A phenylalanine in a loop, followed by a proline and a glycine, marked this site on an Imm32 family immunity protein from Actinomycetes. Beside it lay a short strand and a helical face rich in acidic residues. The binder was an antibody Fv. All structures and binding outcomes here were computed predictions, not experimental measurements.

Target sequence: MKVLRGTEYRELEISGSRAELQALGQALQSGEGQIDVPKDPNPEPYDSSLSRIDFRVTSGKITMSTTGETLKIQGAQEFFAVLADHIESFGAEADLDSHIHIDYFPGHDYLTEGSESLVLCFDKATQAAPDESRTA

Starting design, the first baseline: VH: QVQLQQPGAELVKPGASVKLSCKASGYRFTHYSMNWVKQRPGQGLEWIGNINIPDDDANYNEKFKRKATLTVDTSSSTAYMQLSSLTSDDSAVYYCVRIYSGYLYRDYWGQGTLVTVSA VL: DIVMTQAAPSVSVTPGESVSISCRSSKSLLNSHGNNRLYWFLQRPGQSPQLLIYRASDRASGVPDRFSGSGSGTAFTLRISRVEAEDVGVYYCLQDLELPYTFGAGTKLELK

Predicted complex (target, then binder):
């Protein structure tokens, strides 16, 4: 599982296998924890590869931000549960060549305006896998 | 299977109120907002407002702020919109909508309730 | 309020050919994260609306690739290639950059 970041628009990409994305969603349910992720030496088209995800229960809607090589996720438990469900469901059910954007808009169920945006997708190895029995 | 179930029609008199229901199933009701949209016959769509169920907070289009009241009953997974002081301009189809469905980027619409305001 | 304008109330197309539908906004829909807060919906006769496109150019789940969205800022286009009978209906644009969310007036697609 990898976390890439673009600086200009404060954009995050998280990519992995189905199992890795489902595990991320399950870990986020508690709202407390940390995950080490491998750095990609070739993060293009993004600017950098992060090495850690830290998440912590605080108050209010979810804010995703970056400090150094760490993605920080914070917010109230009820909003972690919503974010977690979205990530877990994508990992379990999405087409391998699909992606999803989790972007702020006014009235957003669980993101703050200050949050970085997020793209979820599957890694290249998972996308290349032939003939899984899963249909959309 | 996500479903939003609305009654098909309501016939009401001018000056009365009506409370429209939207029963949700197939997903975690408390994790998503519910939106309401008006469509007059043969005309376009208007956003009325939403209720953000996780924090029980409603946002209204100013045009509807004195017309509509959005509530939820989490025990029955049902969203409600009360329309008050009905006039002929309120005759329309009213949809409940889960517009932002997360991982699928797929909306779910009720079939709509036709409200007819008739003397 | 952001005004959404669909200048053409209807378009006609021969089955199998392509058509474009335009939407303009009274304000740039590009947010601080560089994404365009523009949606396209189709309402088929007698049905509820359904989402086709979000972020101006991303297809919703299950939407065929003959639907494509383009544009940025204040001008947006929905293109439908190889038009089929099931594509008949009214197409609406929607913005969610600001509350209240606002729709265009719609463009009806008809077959010749």
């Amino acid at each position: 599982m990898k976390v890439l970041r673009g600086t200009e628009y404060r954009e995050l990409e998280i990519s992995g296998s189905r199992a890795e994305l489902q595990a991320l969603g399950q870990a986020l349910q508690s709202g407390e924890g940390q995950i080490d992720v491998p750095k990609d030496p070739n993060p293009e088209p993004y600017d950098s590869s992060l090495s850690r995800i830290d998440f912590r229960v605080t108050s209010g809607k979810i804010t995703m931000s970056t400090t150094g090589e760490t993605l920080k996720i914070q917010g109230a438990q009820e909003f972690f549960a919503v974010l977690a469900d979205h990530i877990e469901s994508f990992g379990a059910e999405a087409d391998l060549d699909s992606h999803i954007h989790i972007d702020y808009f006014p009235g957003h169920d669980y993101l703050t305006e200050g949050s970085e945006s997020l793209v979820l997708c599957f890694d290249k190895a998972t996308q290349a896998a032939p003939d899984e029995s899963r249909t959309a | 299977q996500v479903q939003l179930q609305q009654p098909g029609a309501e016939l009401v008199k001018p000056g009365a109120s009506v409370k429209l229901s939207c029963k949700a199933s197939g997903y975690r009701f408390t994790h998503y907002s519910m939106n309401w949209v008006k469509q007059r016959p043969g005309q376009g769509l208007e956003w009325i407002g939403n209720i953000n169920i996780p924090d029980d907070d409603a946002n209204y289009n100013e045009k509807f702020k004195r017309k509509a009241t959005l509530t939820v009953d989490t025990s029955s997974s049902t969203a409600y919109m009360q329309l008050s002081s009905l006039t002929s301009d309120d005759s329309a189809v009213y949809y409940c909508v889960r517009i932002y469905s997360g991982y699928l980027y797929r909306d779910y619409w009720g079939q709509g309730t036709l409200v007819t305001v008739s003397a | 309020d952001i005004v959404m304008t669909q200048a053409a109330p209807s378009v006609s197309v021969t089955p199998g050919e392509s058509v474009s539908i335009s939407c303009r906004s009274s304000k740039s829909l590009l947010n601080s994260h560089g994404n365009n807060r523009l949606y396209w919906f189709l309402q088929r006769p007698g049905q509820s609306p359904q989402l086709l496109i979000y972020r101006a150019s991303d297809r919703a789940s299950g939407v065929p690739d003959r639907f494509s969205g383009s544009g940025s800022g204040t001008a947006f286009t929905l293109r439908i290639s190889r038009v089929e009978a099931e594509d008949v209906g009214v197409y609406y644009c929607l913005q969610d950059l600001e509350l209240p969310y606002t729709f265009g007036a719609g463009t009806k697609l008809e077959l010749k």

HC and LC mark the antibody's heavy and light chains, each numbered sequentially. Residues without a chain label belong to the target.

## Mutant 1

LC D96L replaced an aspartate in CDR-L3 that rested against Phe105. The calculation strongly disfavored the swap. No reliable binding pose emerged, so there were no new contacts to interpret. Leucine might seem a natural partner for an aromatic ring, but this position may have needed a compact polar side chain.

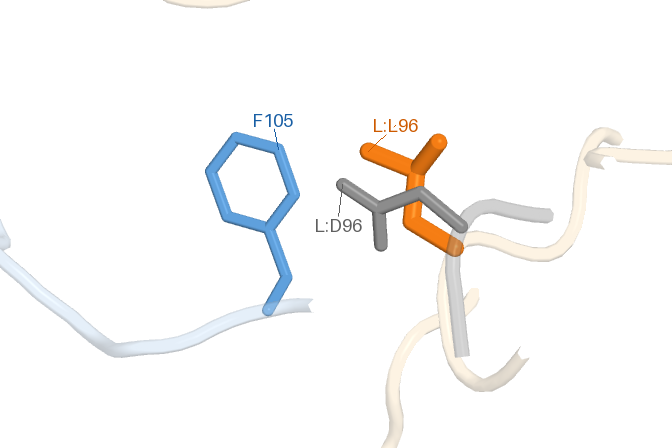
LC D96L beside Phe105, with the old side chain gray, the new one orange and the target blue. Here and below, any dashes link polar atoms that lie close in one sampled model; some don't hold up in repeat predictions, and the text doesn't count them.

## Mutant 2

LC G34W, Y54T and D96V altered a glycine grazing Tyr9, a framework tyrosine near His99 and His101, and the aspartate against Phe105. The mutant underperformed in silico. LC Trp34 settled against Tyr9, but LC Thr54 made no lasting contact and LC Val96 only brushed Phe105. HC Tyr103 also lost Phe90 and its hydrogen bond to Glu93. These losses probably outweighed the added contacts.

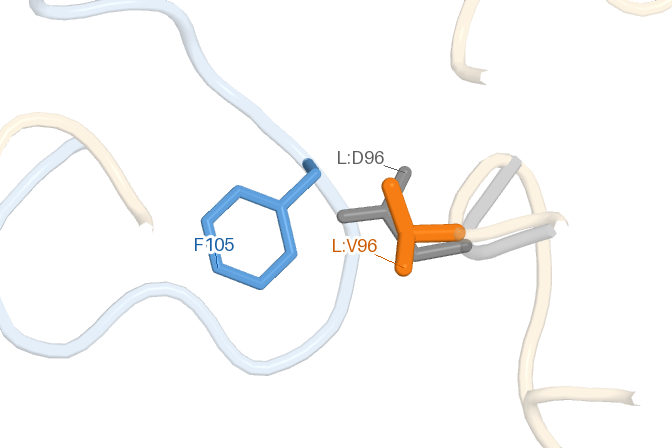
LC D96V, shown with Phe105.

## Mutant 3

HC H31R, HC G102R and LC N35Y were combined. The histidine had lain against Val82 and hydrogen-bonded to Asp85, the glycine had skimmed His86 and Ile100, and the asparagine had just reached Asp103. This set was heavily disfavored by the calculation, which found no dependable pose. All three swaps added bulk, so crowding was a possible cause.

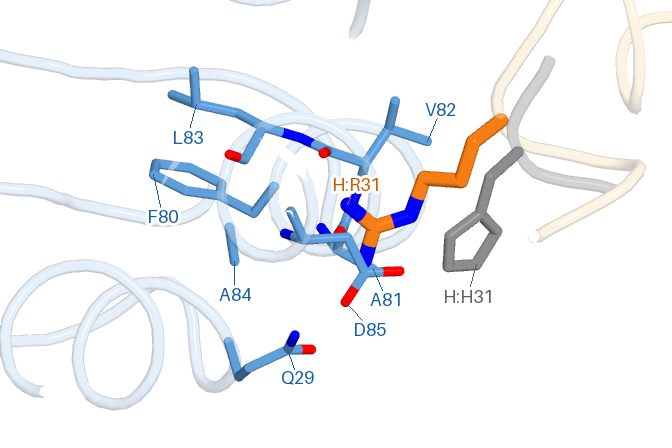
HC H31R overlaid on the baseline pose, near Ala81, Val82 and Asp85.

## Mutant 4

LC D96N turned the acid against Phe105 into an amide. The calculation was essentially indifferent, and the baseline stood. Asparagine kept the ring contact, although HC His31 lost its hydrogen bond to Asp85. The negative charge at LC 96 therefore seemed dispensable when size and polarity were preserved.

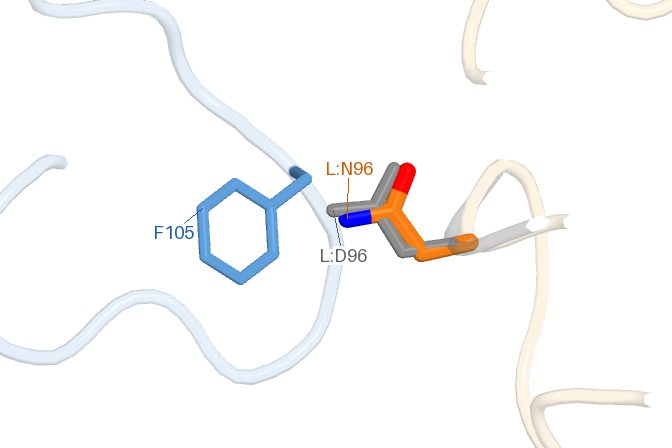
LC D96N next to Phe105.

## Mutant 5

HC G102V and L104Y changed two CDR-H3 residues bordering Ile100, while LC N31G and N35I changed asparagines lightly touching Tyr104 and Asp103, respectively. Together they underperformed in silico. LC Ile35 leaned on Asp103, a hydrocarbon against a charge, and the other three made little or no contact. HC Tyr103 again lost Phe90 and its Glu93 hydrogen bond, which may have contributed.

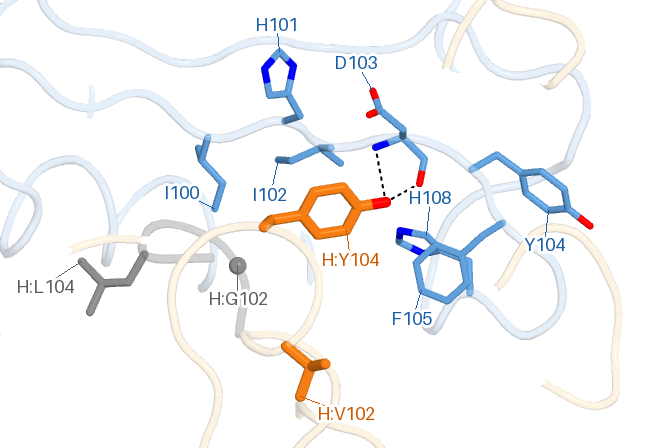
HC L104Y and G102V near Ile100 and His101, with the old binder overlaid on the new pose.

## Mutant 6

HC Y100F came with LC D96N and L97M. The tyrosine had contacted Phe105 and His108 and hydrogen-bonded to the His101 backbone. The aspartate had rested on Phe105, and the leucine had grazed Pro106.

The calculation favored this mutant, which became the baseline. HC Phe100 retained only the Phe105 contact, and the LC positions touched what they had before, so the contacts did not explain the gain. Since LC D96N alone had been neutral, the other swaps or the combination were probably responsible.

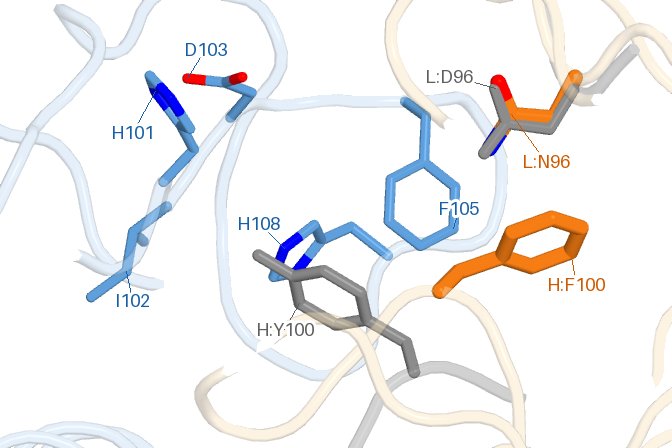
HC Y100F and LC D96N, with His101, Phe105 and His108.

## Mutant 7

HC L104I joined LC G34R, R37M and D58S. LC Arg37 had formed a salt bridge with Asp103, while the leucine, glycine and aspartate had lightly touched His99, Tyr9 and His101, respectively. In silico the mutant was level with the baseline and was not kept. HC Ile104 now met His101, LC Arg34 met Tyr9, and LC Met37 met Phe105. This packing may have offset the loss of the salt bridge and of hydrogen bonds to Asp109 and the His101 backbone.

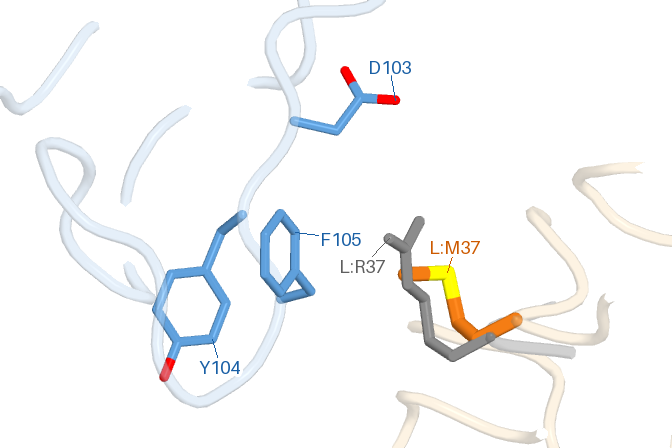
LC R37M beside Asp103, Tyr104 and Phe105.

## Mutant 8

HC S101E replaced a CDR-H3 serine in marginal contact with His86 and Asp109. It outperformed the baseline in silico and was carried forward. The glutamate sat close to Asp109, normally a repulsive pairing, and HC Ser33 lost a hydrogen bond to that residue. However, HC Asn50 gained one to the Gly107 backbone. The loop may have seated better, but the reason remained unclear.

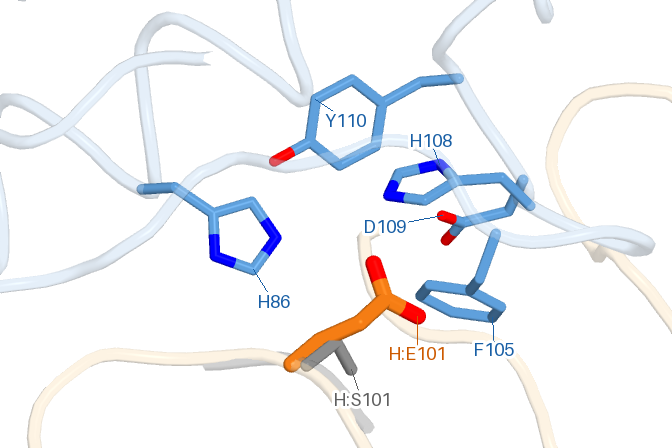
HC S101E among His86, His108 and Asp109.

## Mutant 9

HC F100M accompanied LC H33Y, G34R and R37K. The phenylalanine had contacted Phe105, the histidine had hydrogen-bonded to the Tyr9 and Ser115 backbones, the glycine had bordered Tyr9, and the arginine had paired with Asp103.

The mutant underperformed by a wide margin in silico. LC Tyr33 bonded to the Gly114 and Ser115 backbones, LC Arg34 lay on Tyr9, and LC Lys37 traded Asp103 for Tyr104 and Phe105. HC Met100 held no steady contact, and the bonds from HC His31 to Asp85 and from HC Asn50 to Gly107 disappeared. The cost was plausibly shared.

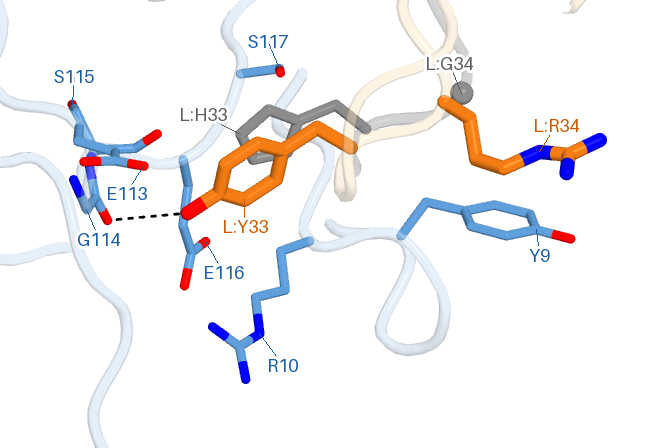
LC H33Y and G34R, with Tyr9, Arg10, Gly114 and Ser115.

## Mutant 10

HC P54E and D107W were paired with LC H33N and Y101W. The proline had rested on Phe79, and the aspartate had no lasting contact. The histidine had bonded to the Tyr9 and Ser115 backbones, while the tyrosine had touched Phe105 and bonded to the Pro106 backbone.

Favored by the calculation, these four swaps entered the baseline. HC Glu54 spread across Glu78, Phe79 and Val82. LC Asn33 kept the Ser115 bond and added bonds to Arg10 and Asp103, suiting an amide that can both accept and donate. LC Trp101 preserved the tyrosine's contacts, and HC Trp107 stayed clear of the target. The richer polar network may have helped, though no swap was tested alone.

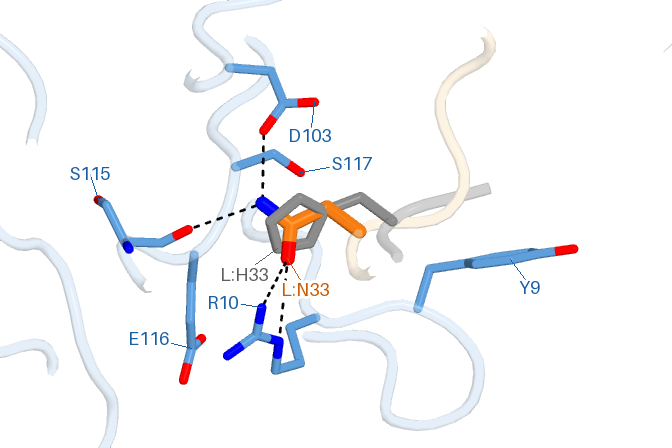
LC H33N with Arg10, Asp103, Ser115 and Ser117.

## Mutant 11

HC R28F, N50H and Y105Q came with LC N96L. The old residues had supplied, in order, a salt bridge to Asp85, a bond to the Gly107 backbone, contacts with Ile100 and the His101 backbone, and packing on Phe105. The calculation came out strongly against the swaps. LC Leu96 still touched Phe105 and HC His50 lay on Gly107, but HC Phe28 and HC Gln105 scarcely reached their partners. Losing three polar anchors probably cost more than new packing elsewhere returned.

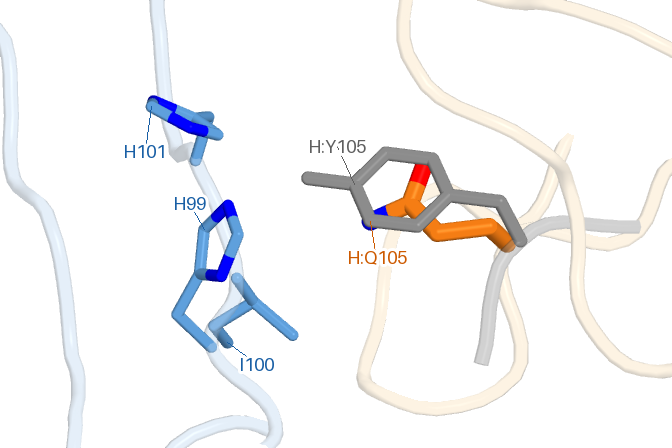
HC Y105Q beside His99, Ile100 and His101.

## Mutant 12

LC N96G removed the side chain lying against Phe105. This single swap underperformed badly in silico. Glycine only grazed the ring, and HC Asn50 lost its Gly107 bond, although LC Arg37 regained a salt bridge to Asp103. A cavity or a looser CDR-L3 could explain the result.

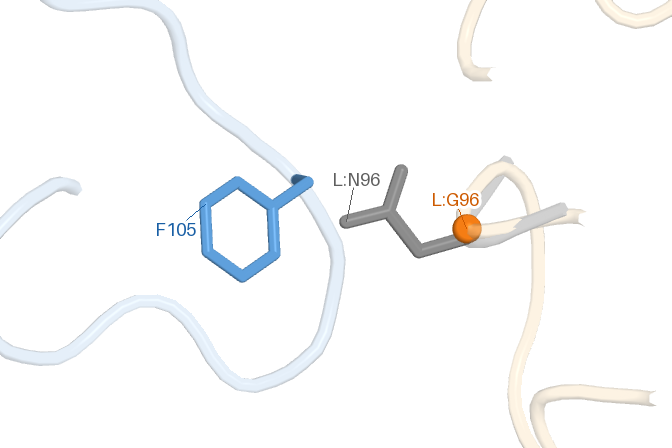
LC N96G, shown with Phe105.

## Mutant 13

HC G102F was combined with LC N35D, R55N and N96L. The glycine had skirted His86 and Ile100, LC Asn35 had hydrogen-bonded to Asp103, the arginine had bonded to His101, and LC Asn96 had touched Phe105.

The combination was sharply disfavored by the calculation. HC Phe102 reached Ser89 and Phe90, and LC Leu96 kept Phe105, but LC Asn55 fell short of His101 and LC Asp35 placed its charge beside Asp103. Repulsion and the lost arginine were plausible causes, as was a leucine already disfavored alone.

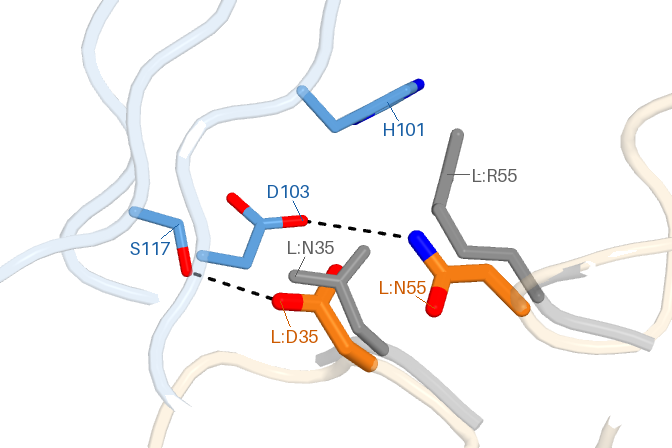
LC N35D and R55N near His101, Asp103 and Ser117.

## Mutant 14

LC S32T added a methyl group to a serine hydrogen-bonded to Arg10. Predicted binding was about the same, and the serine stayed. Threonine made the same bond, suggesting that either hydroxyl served.

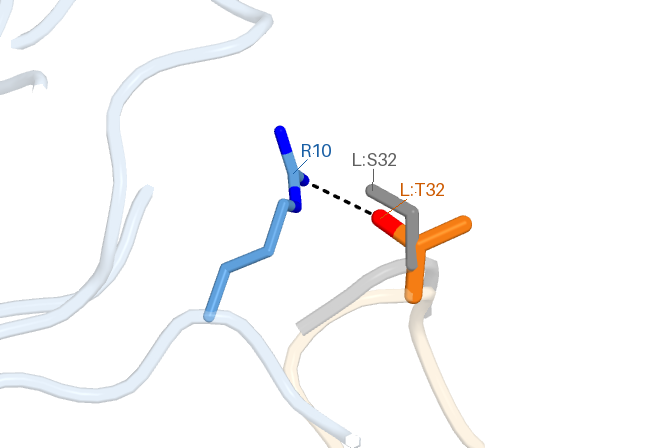
LC S32T next to Arg10.

## Mutant 15

HC N50F, N59D and G102A came with LC G34A. HC Asn50 had bonded to the Gly107 backbone, HC Asn59 had brushed Gly107, and the glycines had bordered His86 and Tyr9, respectively. In silico, the mutant greatly underperformed. The alanines packed against those neighbors, HC Asp59 lost contact, and HC Phe50 covered Gly107 without a hydrogen bond. That missing bond, or loop strain from replacing glycines, may have been responsible.

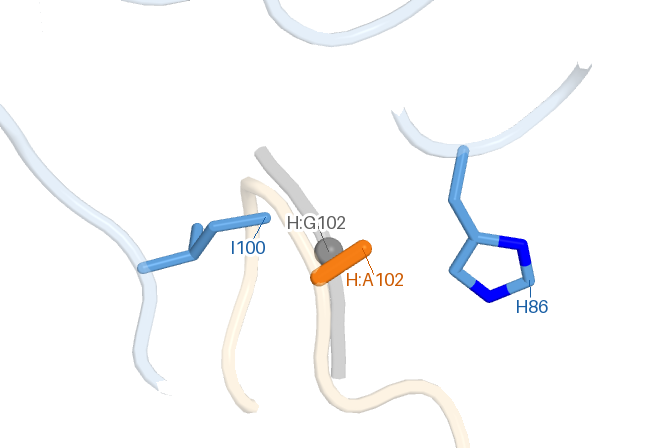
HC G102A beside His86 and Ile100.

## What the predictions favored

Mutant 10 was the best design, strongly favored over the start and with a confidently predicted interface. It carried HC P54E, Y100F, S101E and D107W, and LC H33N, D96N, L97M and Y101W.

Final sequence: VH: QVQLQQPGAELVKPGASVKLSCKASGYRFTHYSMNWVKQRPGQGLEWIGNINIEDDDANYNEKFKRKATLTVDTSSSTAYMQLSSLTSDDSAVYYCVRIFEGYLYRWYWGQGTLVTVSA VL: DIVMTQAAPSVSVTPGESVSISCRSSKSLLNSNGNNRLYWFLQRPGQSPQLLIYRASDRASGVPDRFSGSGSGTAFTLRISRVEAEDVGVYYCLQNMELPWTFGAGTKLELK

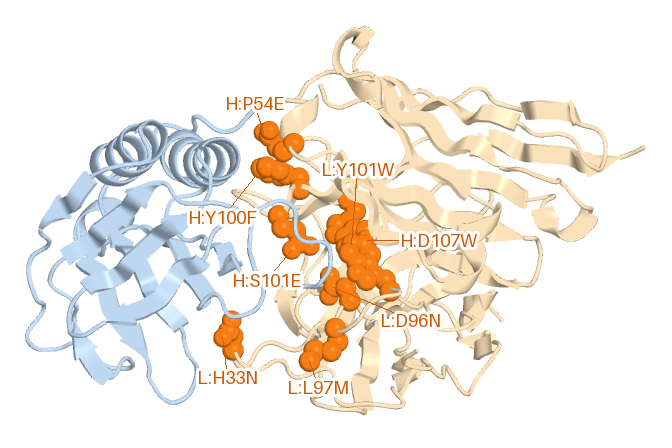
The final complex, with the target pale blue, the binder pale orange and the changed side chains as orange spheres.

The predictions favored surrounding Phe105 and Pro106 with LC Arg37, Asn96, Leu99 and Trp101. LC 96 gave the clearest evidence: aspartate and asparagine both served, whereas leucine and glycine were each strongly disfavored alone.

Elsewhere, the favored design offered small polar groups at LC 31, 32, 33 and 35 to Arg10 and Asp103, and at HC 33, 50 and 52 to Gly107 and Asp109. Along the helical face, HC Arg28 and HC His31 held Asp85, HC Glu54 lay on Phe79, and HC Tyr103 covered Phe90. HC Tyr105 and LC Arg55 anchored His101. HC Glu101 was favored despite the nearby acid.

Combined swaps argued, less conclusively, against replacing HC Gly102, placing an acid at LC 35, or trading hydrogen bonds and salt bridges for hydrophobic bulk.